The target was the bacterial monooxygenase YcnE: MSKITVVAKIVAKEENRELVKTELLKLVASSVKETGCINYNCLQDNDDANTFTMYENWKDAEALTLHAATPHYVAFQTAAKDAIAEFAVNKMTMLA

The starting binder was this nanobody: QVQLQESGGGLVQAGGSLRLSCAASGRTEPFDIMGWYRQAPGKEREFVATIVREGSAVYADSVKGRFTISRDNAKNTVYLQMNSLKPEDTAVYYCAAFPDDYSSRTTGPFDFTIYWGQGTQVTVSS

A model of the two together, with the target as the first chain:
């Protein structure tokens, strides 16, 4: 099964940076327990404290699809949807 | 404009069964993920079950073995068969739909929207 790498960009609204950071860390704590999760890391941009990057590796595409349906991901979406200015997800193949 | 409409709620005695339906309108393409959530008075909305487009499902521990989620992509409809109902299952049940799952985008903005239905009351008497 081919591993799927995900890089997601999340830009918090200025007034909501701490809320988004808190909710992302909660999301990490739950997501790392998913059977298909290889790693789930949250990074904060050193030049823009409102910008976060998620770096994730998943066992296969089905694992990634089920991740989005989990109660902890939906809880993140509900808590943070009005707090986020930009959200983008890129699926990638790790070349090295 | 996307709208979700639940049906099938009602009053039932403990041990009974109900089947909920939720039809989506205003969109012809199937949603990547559809699901059911519930909210009892004074509590937060909680996860019940979700189903991906391809038919794989995830259930809350409290309903495993008693509830079955299914979907009909051609009708853009999701169902919840609820068996062996308990008073603790009493809640307003909400249909949810997610246009994009986390795996569906490689370029462009992710559709972060969650669509919710109006809710249907399920009451389980003892």
């Amino acid at each position: 099964m081919s591993k799927i790498t995900v890089v997601a960009k999340i830009v918090a609204k200025e007034e909501n940076r701490e809320l988004v950071k808190t909710e992302l860390l909660k999301l990490v704590a739950s997501s790392v327990k998913e059977t298909g999760c290889i790693n789930y890391n949250c990074l904060q941009d050193n030049d823009d404290a409102n910008t976060f990057t998620m770096y994730e590796n998943w066992k296969d595409a089905e694992a990634l699809t089920l991740h989005a349906a989990t109660p902890h991901y939906v809880a993140f979406q509900t808590a943070a949807k009005d707090a986020i200015a930009e959200f983008a997800v890129n699926k990638m193949t790790m070349l090295a | 404009q996307v709208q979700l409409q639940e049906s099938g709620g009602g009053l039932v005695q403990a041990g009974g069964s109900l089947r909920l339906s939720c039809a989506a309108s205003g969109r012809t393409e199937p949603f990547d993920i559809m699901g059911w959530y519930r909210q009892a008075p004074g509590k937060e909305r909680e996860f019940v079950a979700t189903i991906v487009r391809e038919g794989s499902a995830v259930y809350a521990d409290s309903v495993k073995g008693r509830f079955t989620i299914s979907r009909d992509n051609a009708k853009n409809t999701v169902y919840l068969q609820m068996n062996s109902l308990k008073p603790e299952d009493t809640a307003v049940y909400y249909c949810a739909a997610f246009p994009d799952d986390y795996s569906s985008r490689t370029t462009g903005p992710f559709d972060f929207t969650i669509y919710w239905g109006q809710g249907t009351q399920v009451t389980v008497s003892s």

All structures and changes in binding described here were predicted by computation, and none was measured.

The first mutant carried Ser103Ala in CDR3, numbering sequentially along each chain, and it was predicted to be neutral. Alanine lay against the target's Leu64 as serine had, and its backbone still hydrogen-bonded to the target's Lys91. Neither contact seemed to need the hydroxyl. The starting design remained the template, the best design so far, on which each new mutant was built.

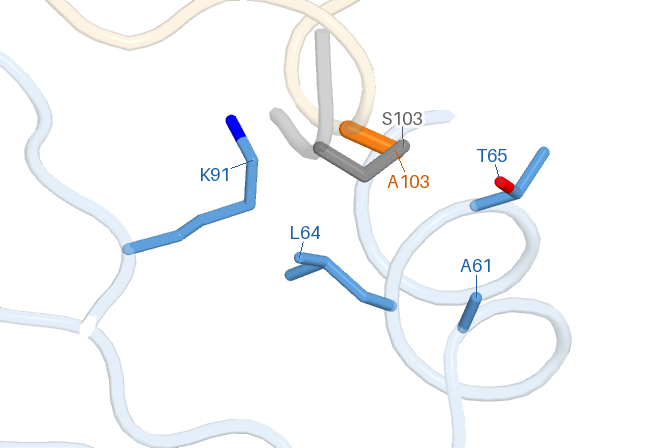
Ser103Ala is shown near target Leu64, Thr65 and Lys91, with the old side chain gray, the new one orange and the target's residues blue. Here and below, any dashes link polar atoms that lie close in one sampled model; the description keeps to bonds found in a majority of the models.

With Val52Ile, in CDR2, computed binding went up sharply. Valine had touched only the target's Thr65, whereas isoleucine, one carbon larger, also reached Glu62 and Leu66, probably covering that helix better. The pose shifted too: the binder's Gly108 gained a backbone hydrogen bond with target Phe87, while its Tyr102 left target Glu56 and His67. This mutant became the template.

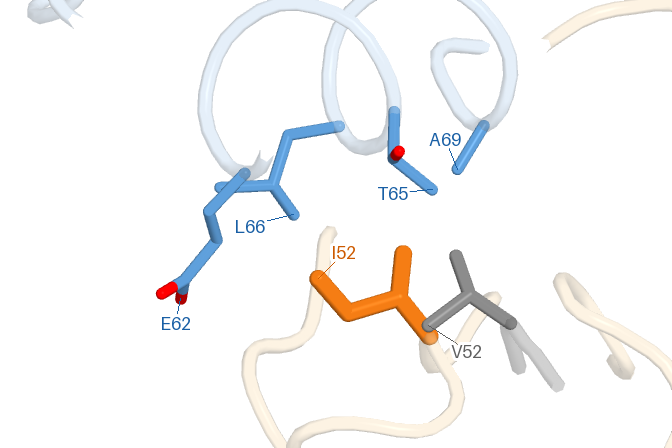
Val52Ile is shown beside target Glu62, Thr65 and Leu66.

Ile52Met + Ser104Trp was predicted to bind far more weakly, and the template stayed. Ile52 had rested on the target helix, and Ser104 had only grazed target Val89 and Lys91. The mutant could not be placed reliably, so there were no contacts to explain the loss, and neither mutation could be singled out.

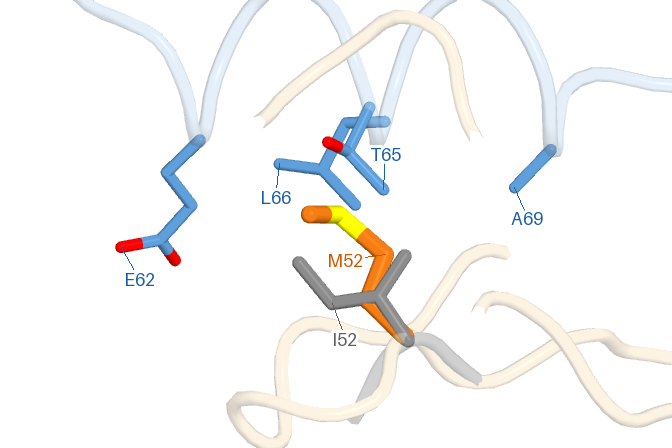
Ile52Met is laid onto the template's pose near target Glu62, Thr65 and Leu66.

For Ala57Ile + Tyr102Val, predicted affinity decreased greatly, and the pair was dropped. Both original residues had touched the target only lightly. Ile57 found no lasting partner, while Val102 settled against target Ala68 and Tyr73. Elsewhere, the binder's Ile52 and Ser56 lost target Leu66, and its Ile33 lost Ala69. That looser hold on the helix may have been the cost, though either mutation could have caused it.

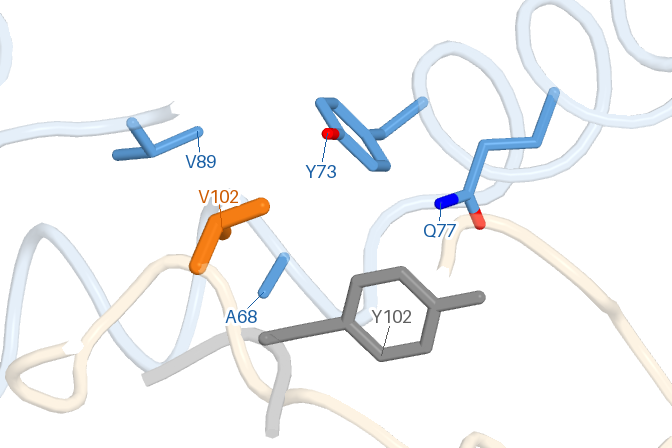
Tyr102Val is shown with target Ala68, Tyr73, Gln77 and Val89.

Ile33Leu, in CDR1, was expected to hurt and was not kept. Isoleucine had sat on the target's Ala68 and Ala69, but leucine made no persistent contact, and the pose moved. The binder's Tyr102 regained its hydrogen bond to target Glu56, while Ser56 lost its bond to target Glu62. Since leucine and isoleucine are isomers, the position of the branch probably mattered against these small alanines.

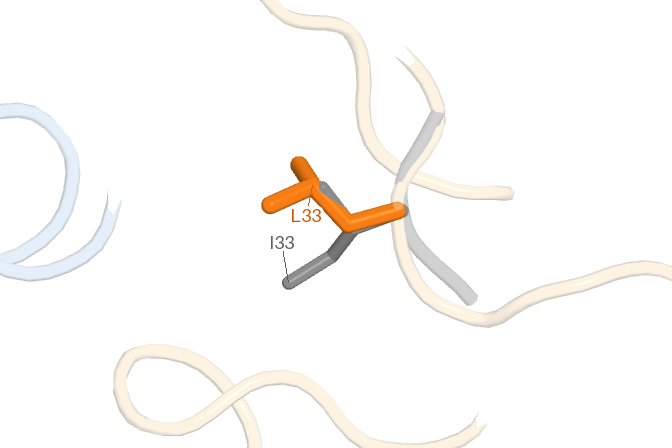
Ile33Leu is shown with the old binder laid onto the new pose and no target residue close enough to draw.

Thr50Tyr + Phe110Gln was predicted to be strongly deleterious and was set aside. In the template, Thr50 hydrogen-bonded to the backbone of target Ala69, and Phe110 lay among target Gln77, Ala80, Lys81, Ile84 and Phe87. No dependable pose emerged for the mutant. Crowding at position 50 and lost hydrophobic surface at 110 were both plausible causes.

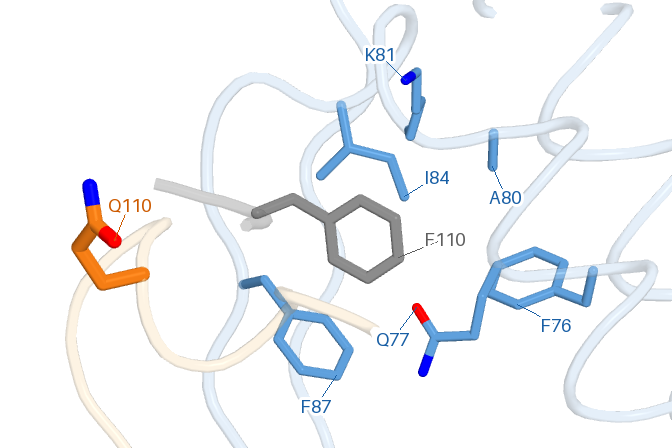
Phe110Gln is laid onto the template's pose near target Ala80, Ile84 and Phe87.

With Phe110Glu alone, computed binding went down steeply, so phenylalanine stayed. Again the complex could not be modelled with confidence, but this time one mutation was responsible. The target's Ala80, Ile84 and Phe87 formed a nonpolar patch, where a carboxylate would presumably give up its water for little return, even with Lys81 nearby.

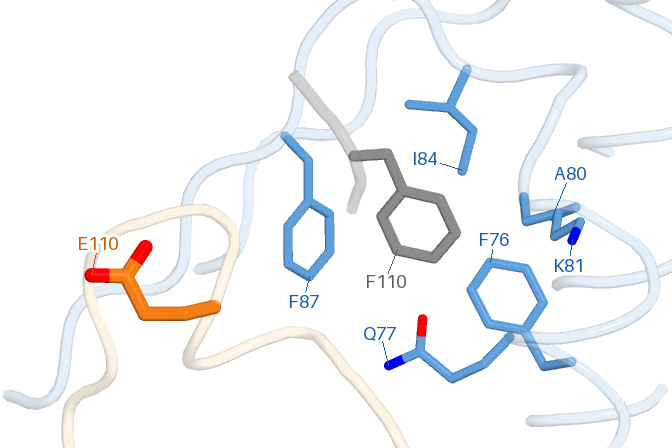
Phe110Glu is laid onto the template's pose near target Lys81, Ile84 and Phe87.

Phe98Lys, in CDR3, was predicted to be beneficial. Lysine kept phenylalanine's contact with target Val74 and added a hydrogen bond to the backbone of Ala68, as its hydrocarbon stem and amino tip allowed. The binder's Asp100 also gained a hydrogen bond to target Thr65, and its Asp101 met target Tyr73, so the benefit may have been spread along the loop. This became the template.

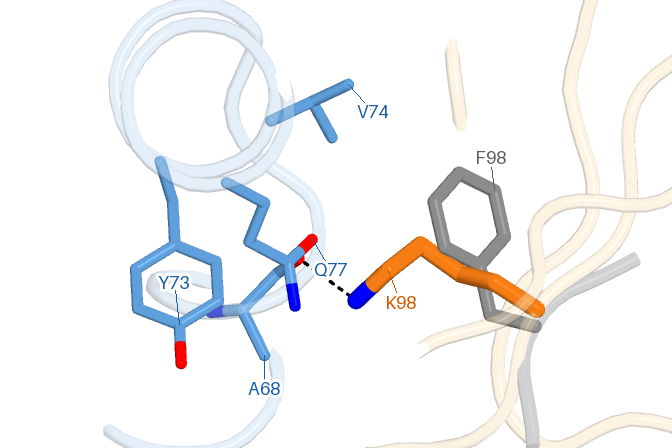
Phe98Lys is shown among target Ala68, Tyr73, Val74 and Gln77.

Predicted affinity decreased with Ser56Phe + Pro109Met, and neither was carried forward. Phe56 lay against target Glu62 and Leu66 but could not supply serine's hydrogen bond to Glu62. Position 109 stayed marginal, brushing target Phe87 instead of Ala85. The missing hydrogen bond was a reasonable suspect, although the mutations were not tested separately.

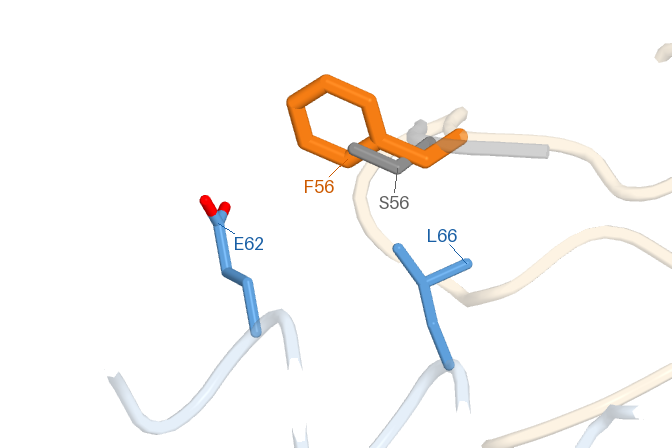
Ser56Phe is shown beside target Glu62 and Leu66.

Asp100Glu + Tyr102Phe left computed binding about level, and the template stood. Glu100 preserved the hydrogen bond to target Thr65. Phe102 retained target Leu64, Ala68 and Tyr73 and the backbone bond to Lys91, but gave up tyrosine's contacts with Val6, His67 and Val89, including a hydrogen bond to His67. The aromatic ring appeared to matter more than its hydroxyl.

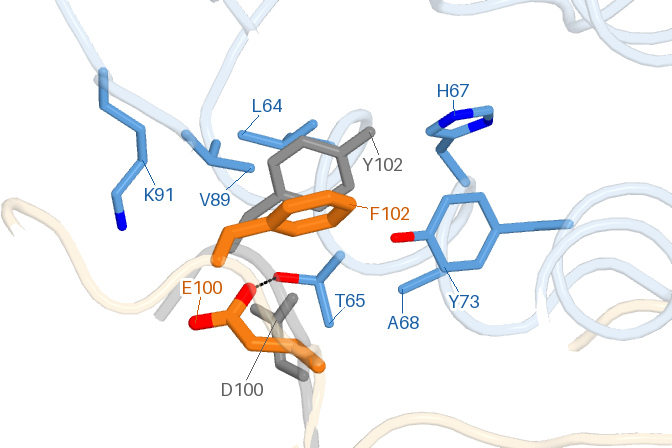
Asp100Glu + Tyr102Phe is shown with target Leu64, Thr65, His67, Ala68 and Tyr73.

The Ile52Arg mutant was predicted to bind more weakly and was discarded. Where isoleucine had covered target Glu62, Thr65 and Leu66, arginine merely skimmed Thr65 and formed no salt bridge with Glu62. The binder shifted, taking its Ile33 off target Ala68 and Ala69 and moving its Phe47 from target Pro71 to Leu66. A long, charged side chain seemed a poor substitute for a compact hydrophobic one.

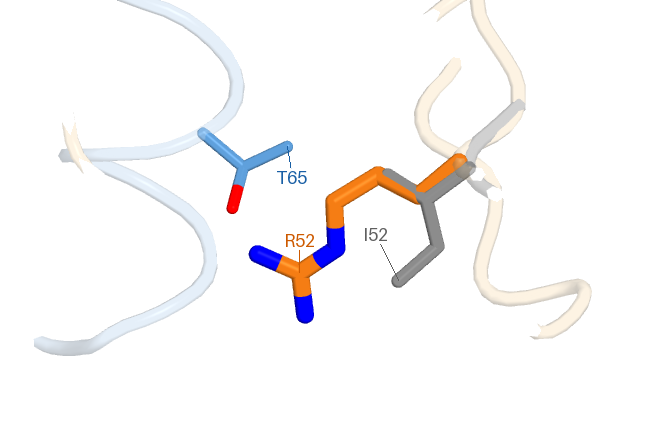
Ile52Arg is shown near target Thr65, with the old binder laid onto the new pose.

Asp101Tyr was predicted to be deleterious, leaving the template unchanged. Aspartate had touched target Tyr73 and hydrogen-bonded to Gln77. Tyrosine held no stable contact, and the binder's Lys98 also lost target Val74. Perhaps the large ring could not be accommodated facing the target at this point in the loop.

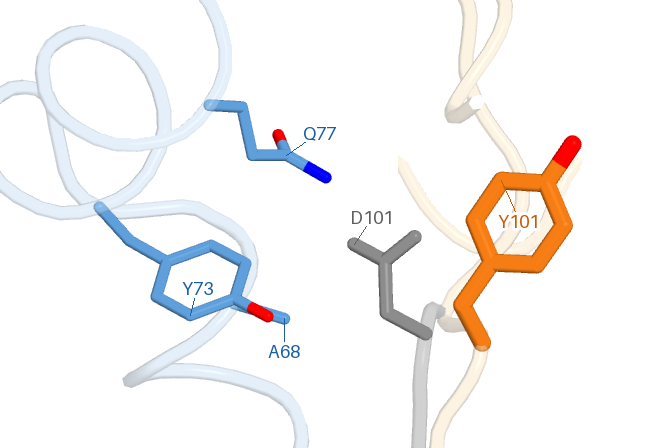
Asp101Tyr is shown near target Ala68, Tyr73 and Gln77.

With Val58Ile + Asp101Pro, predicted affinity increased, and the mutant became the template. Valine had made only glancing contacts, whereas Ile58 rested on target Leu66, Ala69 and Thr70. Pro101 fitted against target Ala68 and Tyr73, and although aspartate's hydrogen bond to Gln77 disappeared, the binder's Lys98 now supplied one. Fuller packing or a stiffer CDR3 might have explained the gain, but neither mutation could take the credit alone.

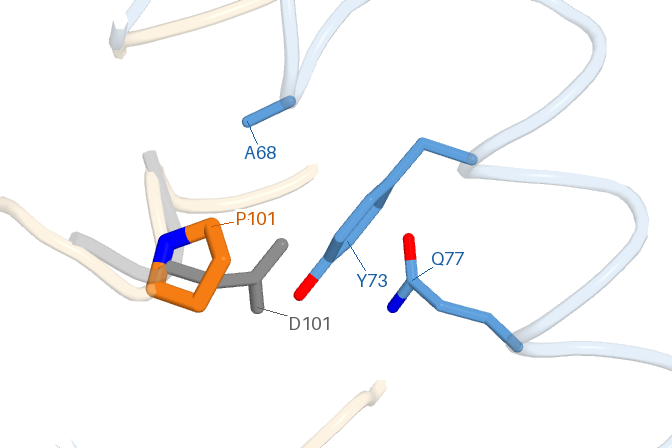
Asp101Pro is shown near target Ala68, Tyr73 and Gln77.

The reversion Lys98Phe was predicted to be neutral, so lysine was retained. Phenylalanine lost the hydrogen bonds to target Ala68 and Gln77 but recovered Val74, and the binder's Thr50 again bonded to the backbone of target Ala69. These exchanges seemed to balance, suggesting that lysine's earlier advantage had depended on its surroundings.

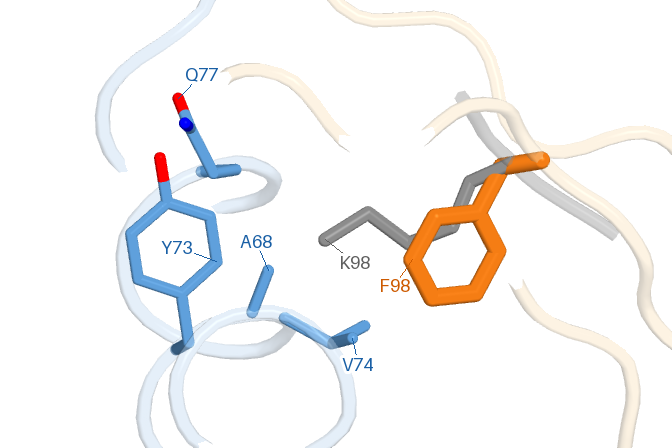
Lys98Phe is shown among target Ala68, Tyr73, Val74 and Gln77.

Ile114Val was expected neither to help nor to hurt, and it was not adopted. Isoleucine had leaned on target Gln77, while the shorter valine scarcely reached Gln77 or Val74. That packing probably contributed little, or was offset by small adjustments elsewhere.

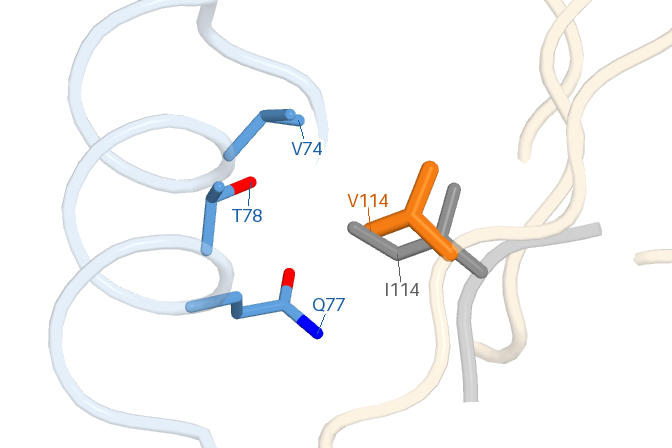
Ile114Val is shown beside target Val74, Gln77 and Thr78.

With Phe110Leu, predicted affinity hardly moved, and the template was kept. Leucine held on to target Phe87 but lost Ile84, while the binder's Phe112 picked up target Ala80. Set beside the glutamate result, this suggested that the patch needed a hydrophobic partner, though not necessarily an aromatic one.

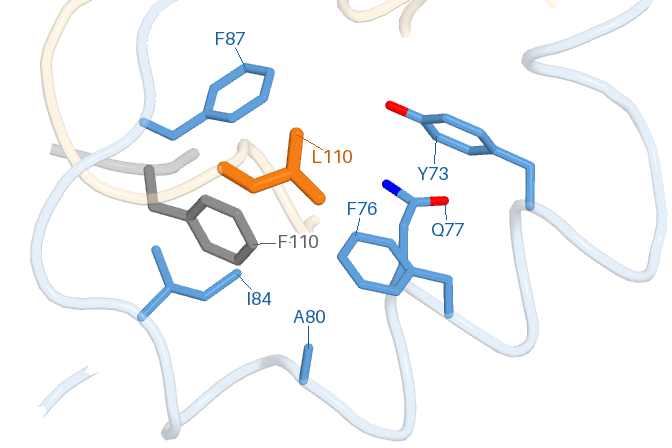
Phe110Leu is shown with target Ala80, Ile84 and Phe87.

The best design overall carried Val52Ile + Val58Ile + Phe98Lys + Asp101Pro. It was predicted to bind far more tightly than the start, with a confidently modelled interface.

Its sequence was: QVQLQESGGGLVQAGGSLRLSCAASGRTEPFDIMGWYRQAPGKEREFVATIIREGSAIYADSVKGRFTISRDNAKNTVYLQMNSLKPEDTAVYYCAAKPDPYSSRTTGPFDFTIYWGQGTQVTVSS

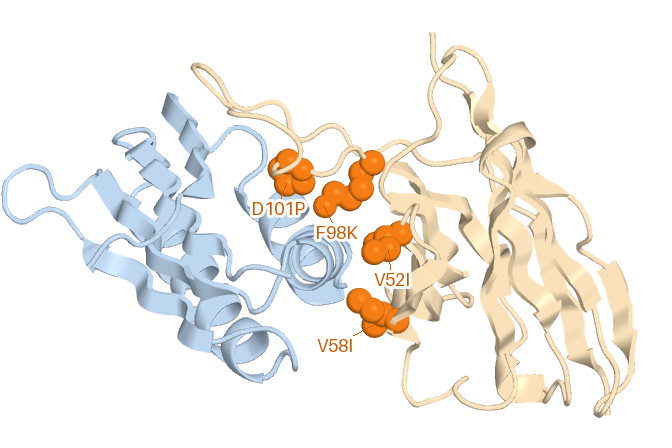
The whole final complex is shown with the target pale blue, the binder pale orange and the side chains that differ from the start as orange spheres.

Taken together, the predictions favored close packing along the target's helical stretch from Glu62 to Ala69. That meant isoleucine at binder positions 33 and 52, with Ile52 giving the clearest single gain, and perhaps also at 58. Small hydroxyl side chains at 50 and 56 appeared suitable, though both were changed only alongside other mutations.

In CDR3, they favored a hydrophobic residue at 110 against target Phe87, and accepted either tyrosine or phenylalanine at 102 against target Leu64, Ala68 and Tyr73. An acidic residue at 100 hydrogen-bonded to target Thr65, and proline at 101 was favored in company with Ile58. In that setting, position 98 took lysine or phenylalanine about equally well, and positions 103 and 114 each tolerated a slightly smaller residue when tested.

The changes to avoid, by these predictions, were glutamate at 110, arginine at 52, leucine at 33 and tyrosine at 101. Charge on the hydrophobic contacts fared poorly, and even among nonpolar side chains, shape appeared to count.